# Changing a nanobody against MJ0141

The target was the putative protein adenylyltransferase MJ0141, from Euryarchaeota.

Target sequence: MEIIEIIKEFKKDISTILKDKLDRVILFGSYARGDYDEESDVDVLILVKEMPTLKEKQKIIKIASRYSLKYDILISPIIYKKTIKTSFIDEVENYGVEV

Starting nanobody, numbered sequentially along the chain: QVQLVESGGGLVQAGGSLRLSCTASGRTSSIWLVAWFRQAPGKERDRVSAIFLKLGVTWYHDSVKGRFTISRDNAKNTVYLQMNSLKPEDTAVYYCAAKSTDGSRNLRRMDYWGQGTQVTVSS

Predicted structure:
């Protein structure tokens, strides 16, 4: 299964946790560029309208871990509020792959 | 360095139960994932179950879901595999394996392996 399809499934699962808070899910890093290797994490930016509670964050990390074991990849999720403006977030929004 | 020692294997009748233990020693704080693998004669080694030690997230191969349960006792540096409703096709050498923070990030490559323990399920 291609990485995009895996991250689409992941997005579906985390949307049951985040619901209206979820804004966008963006694949970035080496998997988005296509230069990944066996040692690369799958970097995923989760933009939210409102920050999840600690309990919700833990559920998201557990889902990422479950997908990591299912597909033998190491998913590295990062959660940011969509209103935050940094050069990192700008680069991910411009060069990442929205899912 | 980490050492893994399996125990609890043996002979059991179909429908029976066994509990395998995997005890870690050495630099156990570096271990973040423990998995059980099994290998039957003439077959490839397959991952049966795994647990992320910090958050307790578990995974099971479809062939064992509902019958096997992986768990951890942090105080004893031990991971268990409870095997219920055993079938003859579960017969194999069972191996405990672990991933370390200093090891490969590739989940298909385990950093440490135990010696294996034989499980034999008679009909």
């Amino acid at each position: 299964m291609e990485i995009i399809e895996i991250i689409k499934e992941f997005k579906k699962d985390i949307s049951t946790i985040l619901k209206d808070k979820l804004d966008r899910v963006i694949l970035f890093g080496s998997y988005a560029r296509g230069d990944y290797d066996e040692e690369s994490d799958v970097d995923v930016l989760i933009l939210v309208k409102e920050m999840p509670t600690l309990k919700e964050k833990q559920k998201i990390i557990k889902i990422a871990s479950r997908y990591s074991l299912k597909y033998d990849i190491l998913i590295s999720p990062i959660i940011y509020k969509k209103t935050i403006k940094t050069s990192f977030i700008d680069e991910v929004e411009n060069y990442g792959v929205e899912v | 360095q980490v050492q893994l020692v399996e125990s609890g294997g043996g002979l059991v009748q179909a429908g029976g139960s066994l509990r395998l233990s995997c005890t870690a020693s050495g630099r156990t704080s570096s271990i973040w994932l423990v998995a059980w693998f099994r290998q039957a004669p003439g077959k490839e080694r397959d991952r049966v179950s795994a647990i992320f030690l910090k958050l307790g997230v578990t995974w099971y191969h479809d062939s064992v879901k509902g019958r096997f349960t992986i768990s951890r006792d942090n105080a004893k540096n031990t991971v268990y595999l409870q095997m219920n409703s055993l079938k003859p096709e579960d017969t194999a050498v069972y191996y405990c394996a672990a991933k370390s923070t200093d090891g490969s990030r590739n989940l298909r490559r385990m950093d440490y392996w135990g010696q294996g323990t034989q499980v034999t399920v008679s009909s």

All the structures and binding effects that follow were predicted by computer, and none was measured.

## 1. N106K

We begin with N106K, in the binder's CDR3, and predicted affinity fell sharply. The asparagine had hydrogen-bonded to target E38 and rested against it. A lysine might seem a natural partner for that acidic loop, but the variant could not be placed reliably on the target. Perhaps a short, neutral amide fitted where a long, charged chain did not.

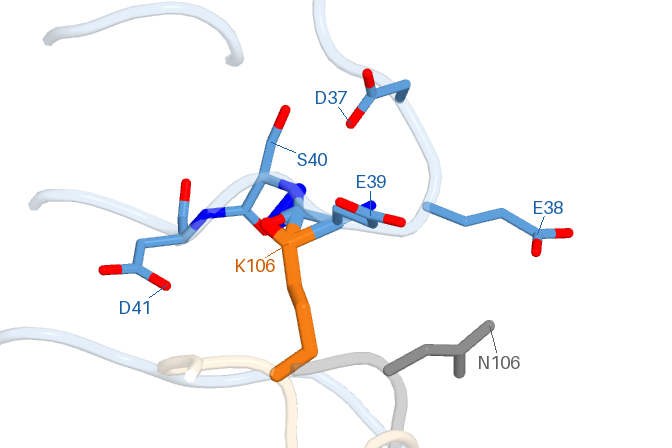
N106K near target E38, E39 and D41, with the old side chain gray, the new one orange and target residues blue. Only one of the repeated predictions is pictured each time, with dashes for its possible hydrogen bonds; a bond that most other predictions lack is treated as absent in the text.

## 2. V57Q and N106Y

Next came V57Q in CDR2 together with N106Y, and computed binding went far down from the parent, our name for the best design so far. Binder V57 had lain against K62 and S65 on the target helix, while N106 held target E38. Both replacements were larger, but with no dependable structure we cannot divide the blame.

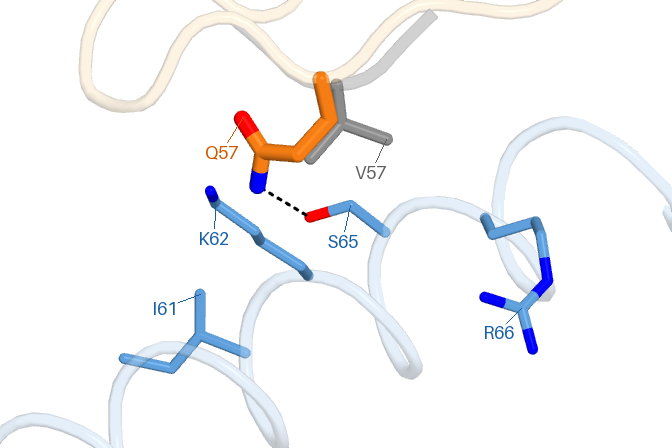
V57Q beside target I61, K62, S65 and R66.

## 3. F52L and N106P

Pairing F52L in CDR2 with N106P brought a steep fall in predicted affinity. The binder's F52 ring had covered target S65 and L69; where the leucine would sit was uncertain. Proline removes the amide side chain at 106 and restricts the backbone, so it was a plausible culprit, though never tested alone.

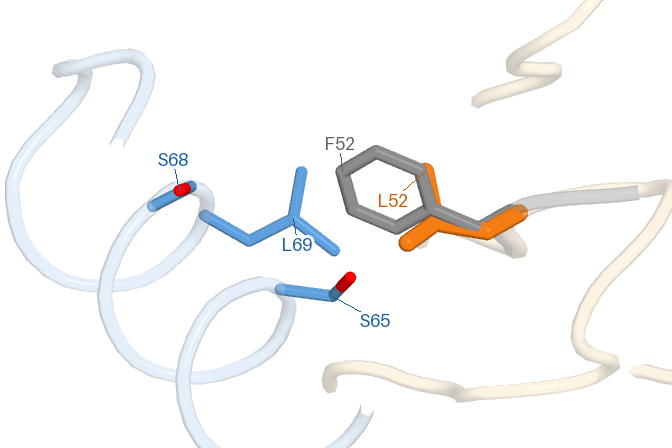
F52L, overlaid on the parent's pose, with target S65, S68 and L69.

## 4. S104L

With the single CDR3 change S104L, computed binding dropped heavily. The serine had made a hydrogen bond to target E39, and the variant had no convincing binding arrangement. Leucine both removed the hydroxyl and put a bulky hydrocarbon by a charged loop, and either could have mattered.

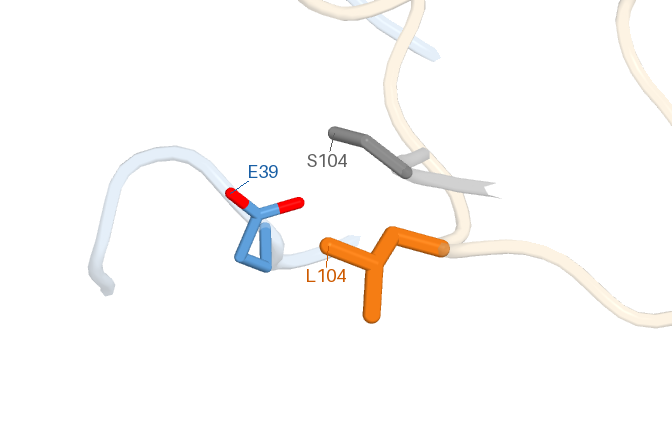
S104L next to target E39.

## 5. R105Y and R108W

Two CDR3 arginines became aromatics, R105Y and R108W, and predicted affinity fell a long way. Consider what they had been doing. Binder R105 formed a salt bridge with target D41, touched L74 and hydrogen-bonded through its backbone to E39, while binder R108 paired with target D72. Neutral rings cannot form salt bridges, which may be why no clear complex emerged.

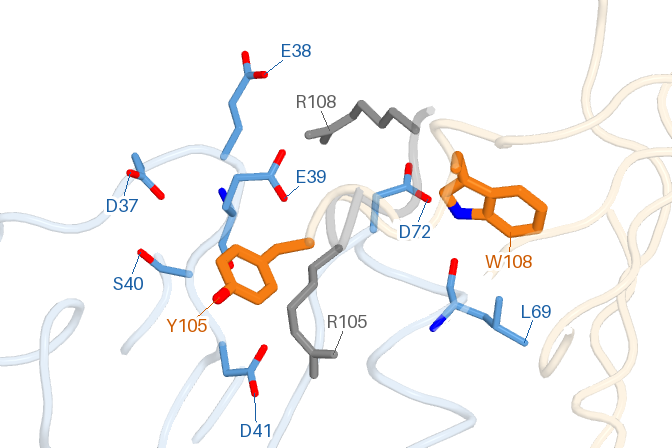
R105Y and R108W, superimposed on the parent's pose, near target E39, D41 and D72.

## 6. L107G

Computed binding went down sharply with L107G. This CDR3 leucine had nestled against target S68 and D72, and without it the binder's placement became doubtful. Glycine offers no side chain and loosens a loop, so the loss probably reflected missing packing, extra flexibility or both.

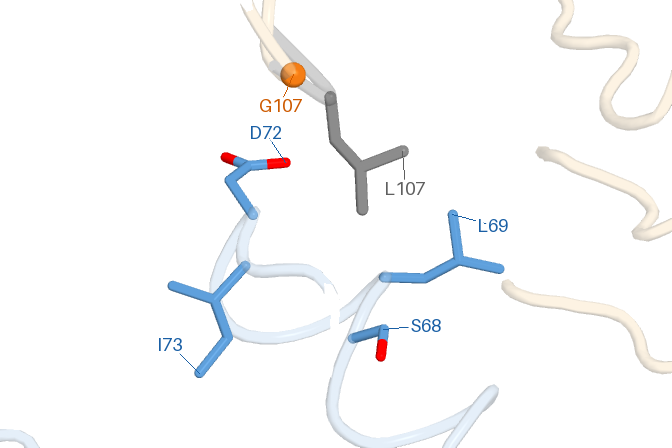
L107G, laid onto the parent's pose, with target S68, L69, D72 and I73.

## 7. F52M and S104V

F52M with S104V left predicted affinity about level, and the parent was kept. Methionine covered target S65 and L69 as phenylalanine had, while valine traded the hydrogen bond to target E39 for packing. Elsewhere, binder L107 reached target L74, binder A50 left target L69, and binder R105 lost its backbone bond to target E39.

So the hydroxyl at 104 was dispensable, at least alongside M52. That suggests leucine's earlier trouble there owed something to its size or shape.

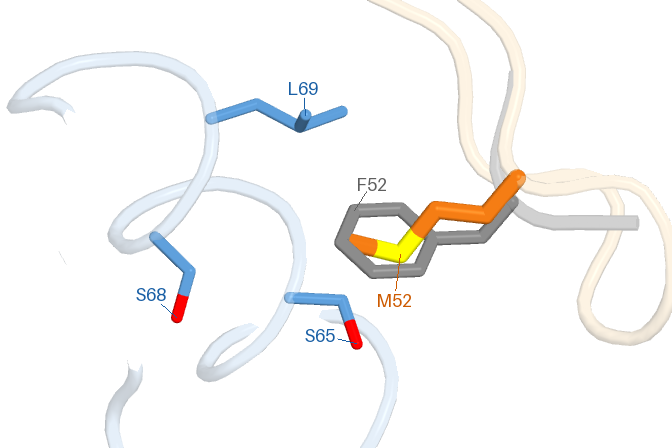
F52M beside target S65, S68 and L69.

## 8. L107F and R109E

The CDR3 pair L107F and R109E sent computed binding far down. Binder L107 had fitted against target S68 and D72, whereas binder R109 only grazed target E39. A rigid ring might have crowded the site, or the glutamate might have been repelled by the acidic loop. The modelled complex was too uncertain to tell us.

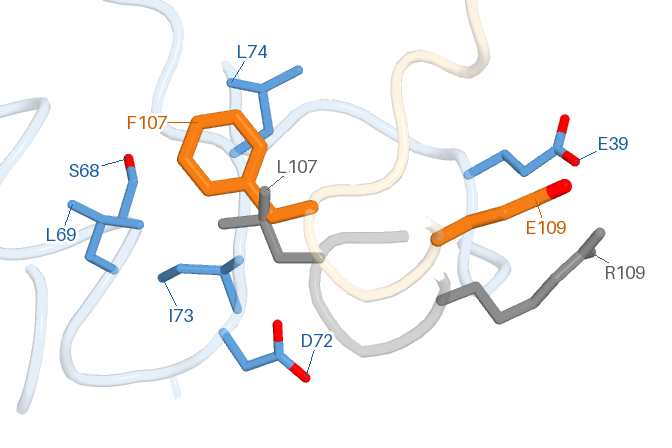
L107F and R109E with target E39, S68, D72 and L74.

## 9. A50R and R109N

Predicted affinity fell steeply when A50R in CDR2 was combined with R109N. The binder's small A50 had touched target L69, and a long, charged arginine would seem a poor match for that hydrophobic spot. The other change removed a positive charge near target E39. No trustworthy structure separated these effects.

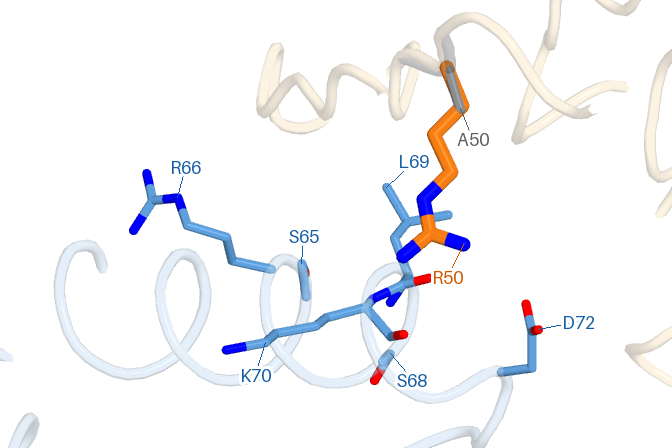
A50R, overlaid on the parent's pose, near target S65, R66, L69 and K70.

## 10. F52Y and R108Y

Two tyrosines, F52Y and R108Y, produced a large drop in computed binding. The first added a hydroxyl to the ring lying on target S65 and L69, and the second removed the charge that paired with target D72. The new contacts could not be established. Both variants lacking binder R108 fared badly, which hints that its salt bridge mattered, although each carried another change.

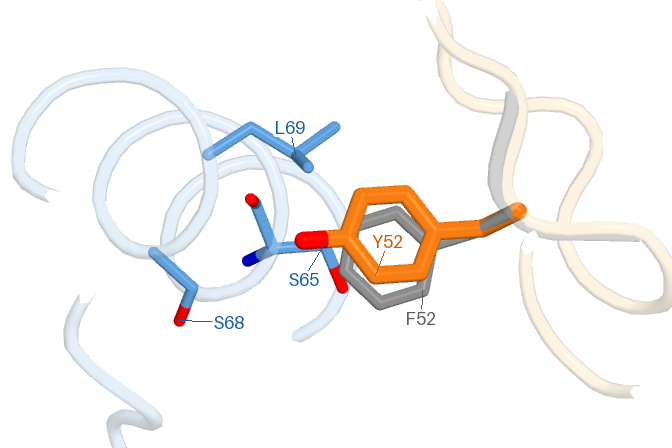
F52Y, placed on the parent's pose, with target S65, S68 and L69.

## 11. L107M

With L107M, predicted affinity rose greatly, and this variant became the parent. Where leucine had touched target S68 and D72, methionine also reached L69, I73 and L74. Its unbranched, flexible chain apparently followed the hydrophobic surface where the target helix gives way to a loop. Because the change came alone, we can give it the credit.

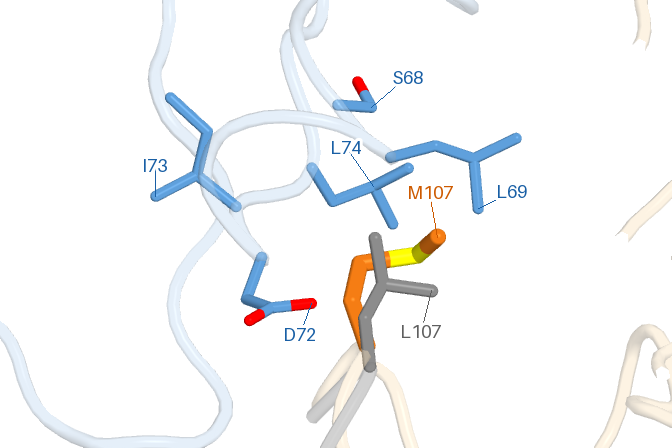
L107M among target S68, L69, D72, I73 and L74.

## 12. V57Y and M107K

On that new parent, V57Y and M107K drove computed binding far down. Binder V57 had been resting on target K62, S65 and R66, and binder M107 on the patch we just saw. The variant found no well-defined position. Lysine is flexible like methionine, but burying its charge among hydrophobic residues would likely be costly; the tyrosine may also have crowded the helix.

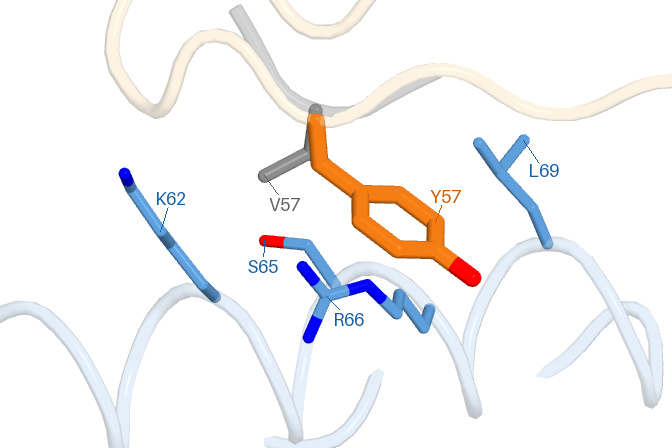
V57Y, superimposed on the parent's pose, beside target K62, S65, R66 and L69.

## 13. N106R

N106R, on its own, made predicted affinity fall sharply. It removed the asparagine that bonded to and leaned on target E38, and no reliable arrangement took its place. Recall that lysine did the same. This position seemed to need a particular size and hydrogen-bond geometry more than an opposite charge.

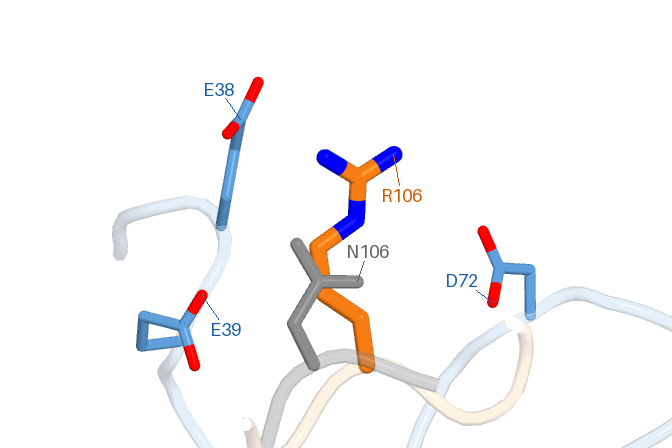
N106R near target E38, E39 and D72.

## 14. K54S and R109K

Computed binding went up with K54S in CDR2 and R109K in CDR3, and both were carried forward. Neither lysine nor serine at binder position 54 kept a lasting hold on the target. Binder R109 had formed a salt bridge with target E38 in this parent, while K109 merely brushed target E39. These contacts do not explain the gain, and neither change was isolated.

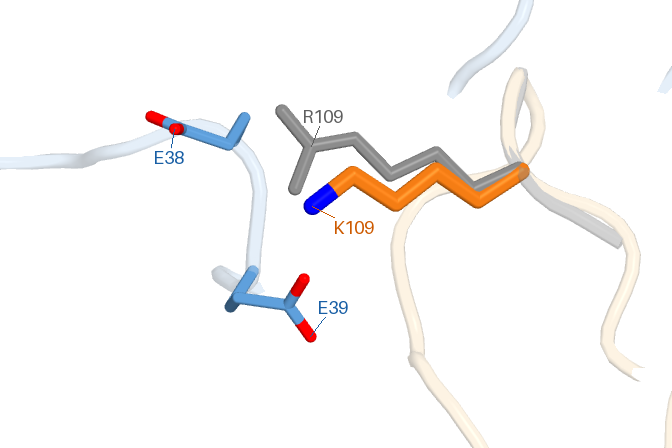
R109K beside target E38 and E39.

## 15. F52D

Then came F52D, and predicted affinity rose, giving us a new parent. The ring's packing on target S65 and L69 gave way to a hydrogen bond from aspartate to S65, and binder A50 lost touch with target L69. A short carboxylate accepts hydrogen bonds well, and its charge may also have suited a helix bearing target K62 and R66.

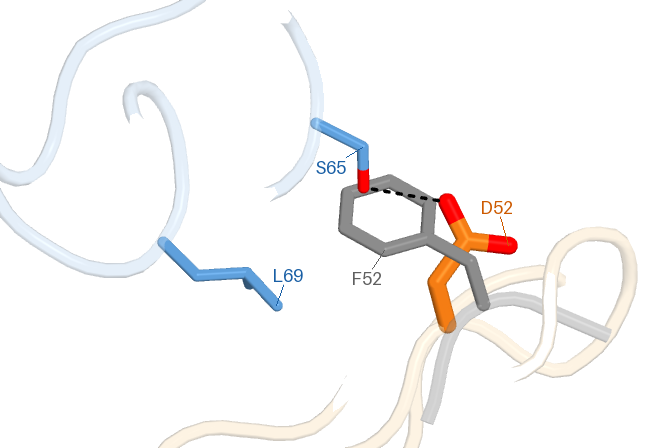
F52D with target S65 and L69.

## 16. D52E and S104D

Under D52E and S104D, computed binding went down, so the parent stayed. The longer glutamate lost the hydrogen bond to target S65 and scarcely met that residue. Binder D104 put a negative charge beside target E39, where serine had bonded, and binder R105 lost its backbone bond to E39 too. Poorer geometry and repulsion could each have contributed.

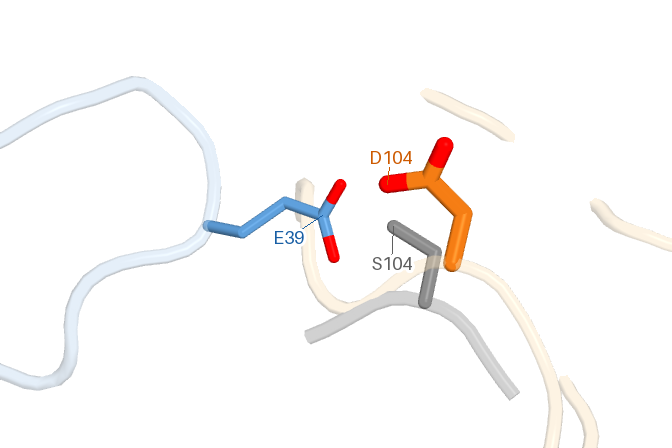
S104D next to target E39.

## 17. L55A and G56D

The neighbouring CDR2 changes L55A and G56D raised predicted affinity, and both were kept. Binder L55 had leaned on target I61 and K62, while G56 had no persistent contact. Afterwards, A55 and D56 each made a backbone hydrogen bond to target K62. The smaller alanine may have let the loop settle around that lysine, with aspartate adding attraction, but the credit belongs to the pair.

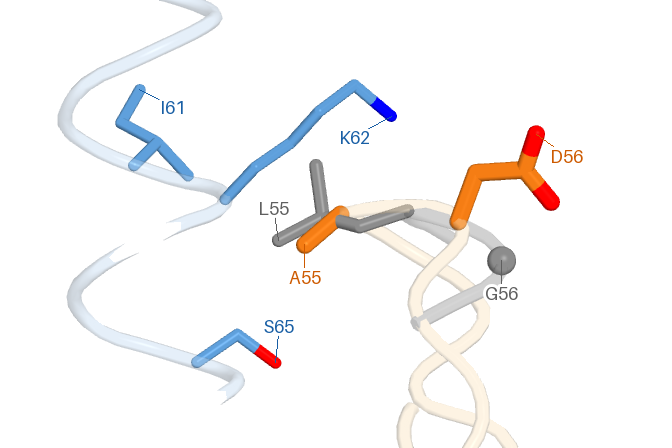
L55A and G56D near target I61, K62 and S65.

## The final design and what the target favored

The best design carried F52D, K54S, L55A, G56D, L107M and R109K. Its predicted affinity was far above the starting nanobody's, and its interface was modelled with confidence.

Final sequence: QVQLVESGGGLVQAGGSLRLSCTASGRTSSIWLVAWFRQAPGKERDRVSAIDLSADVTWYHDSVKGRFTISRDNAKNTVYLQMNSLKPEDTAVYYCAAKSTDGSRNMRKMDYWGQGTQVTVSS

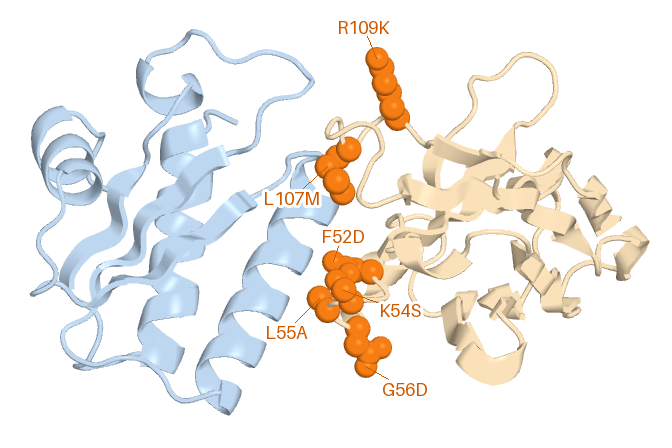
The whole final complex, with the target pale blue, the binder pale orange and side chains that differ from the start as orange spheres.

So what should we take away? Where the target helix ends, the predictions favored a flexible hydrophobic side chain at binder position 107. Methionine gave the only large single gain and finally rested on target D72, I73 and L74. Nearby, binder L33 and W59 covered target L69, and framework R47 bonded to target D72 and the L69 backbone, though these three were never varied.

Along the helix, the predictions favored compact CDR2 residues: D52 bonding to target S65, A55 and D56 making backbone bonds to target K62, and V57 packing alongside.

At the acidic loops, they favored short polar residues and well-placed positive charges. Binder S104 and N106 hydrogen-bonded to target E39 and E38, respectively. In the final complex, binder R105, R108 and K109 formed salt bridges with target D41, D72 and E38, in that order.

The clearest things to avoid in the binder were lysine or arginine at 106, leucine at 104 and glycine at 107. Less certainly, since the changes came in pairs, the predictions also disfavored acids at 104 or 109, larger residues at 50 or 57, lysine or phenylalanine at 107, and aromatics in place of R105 or R108.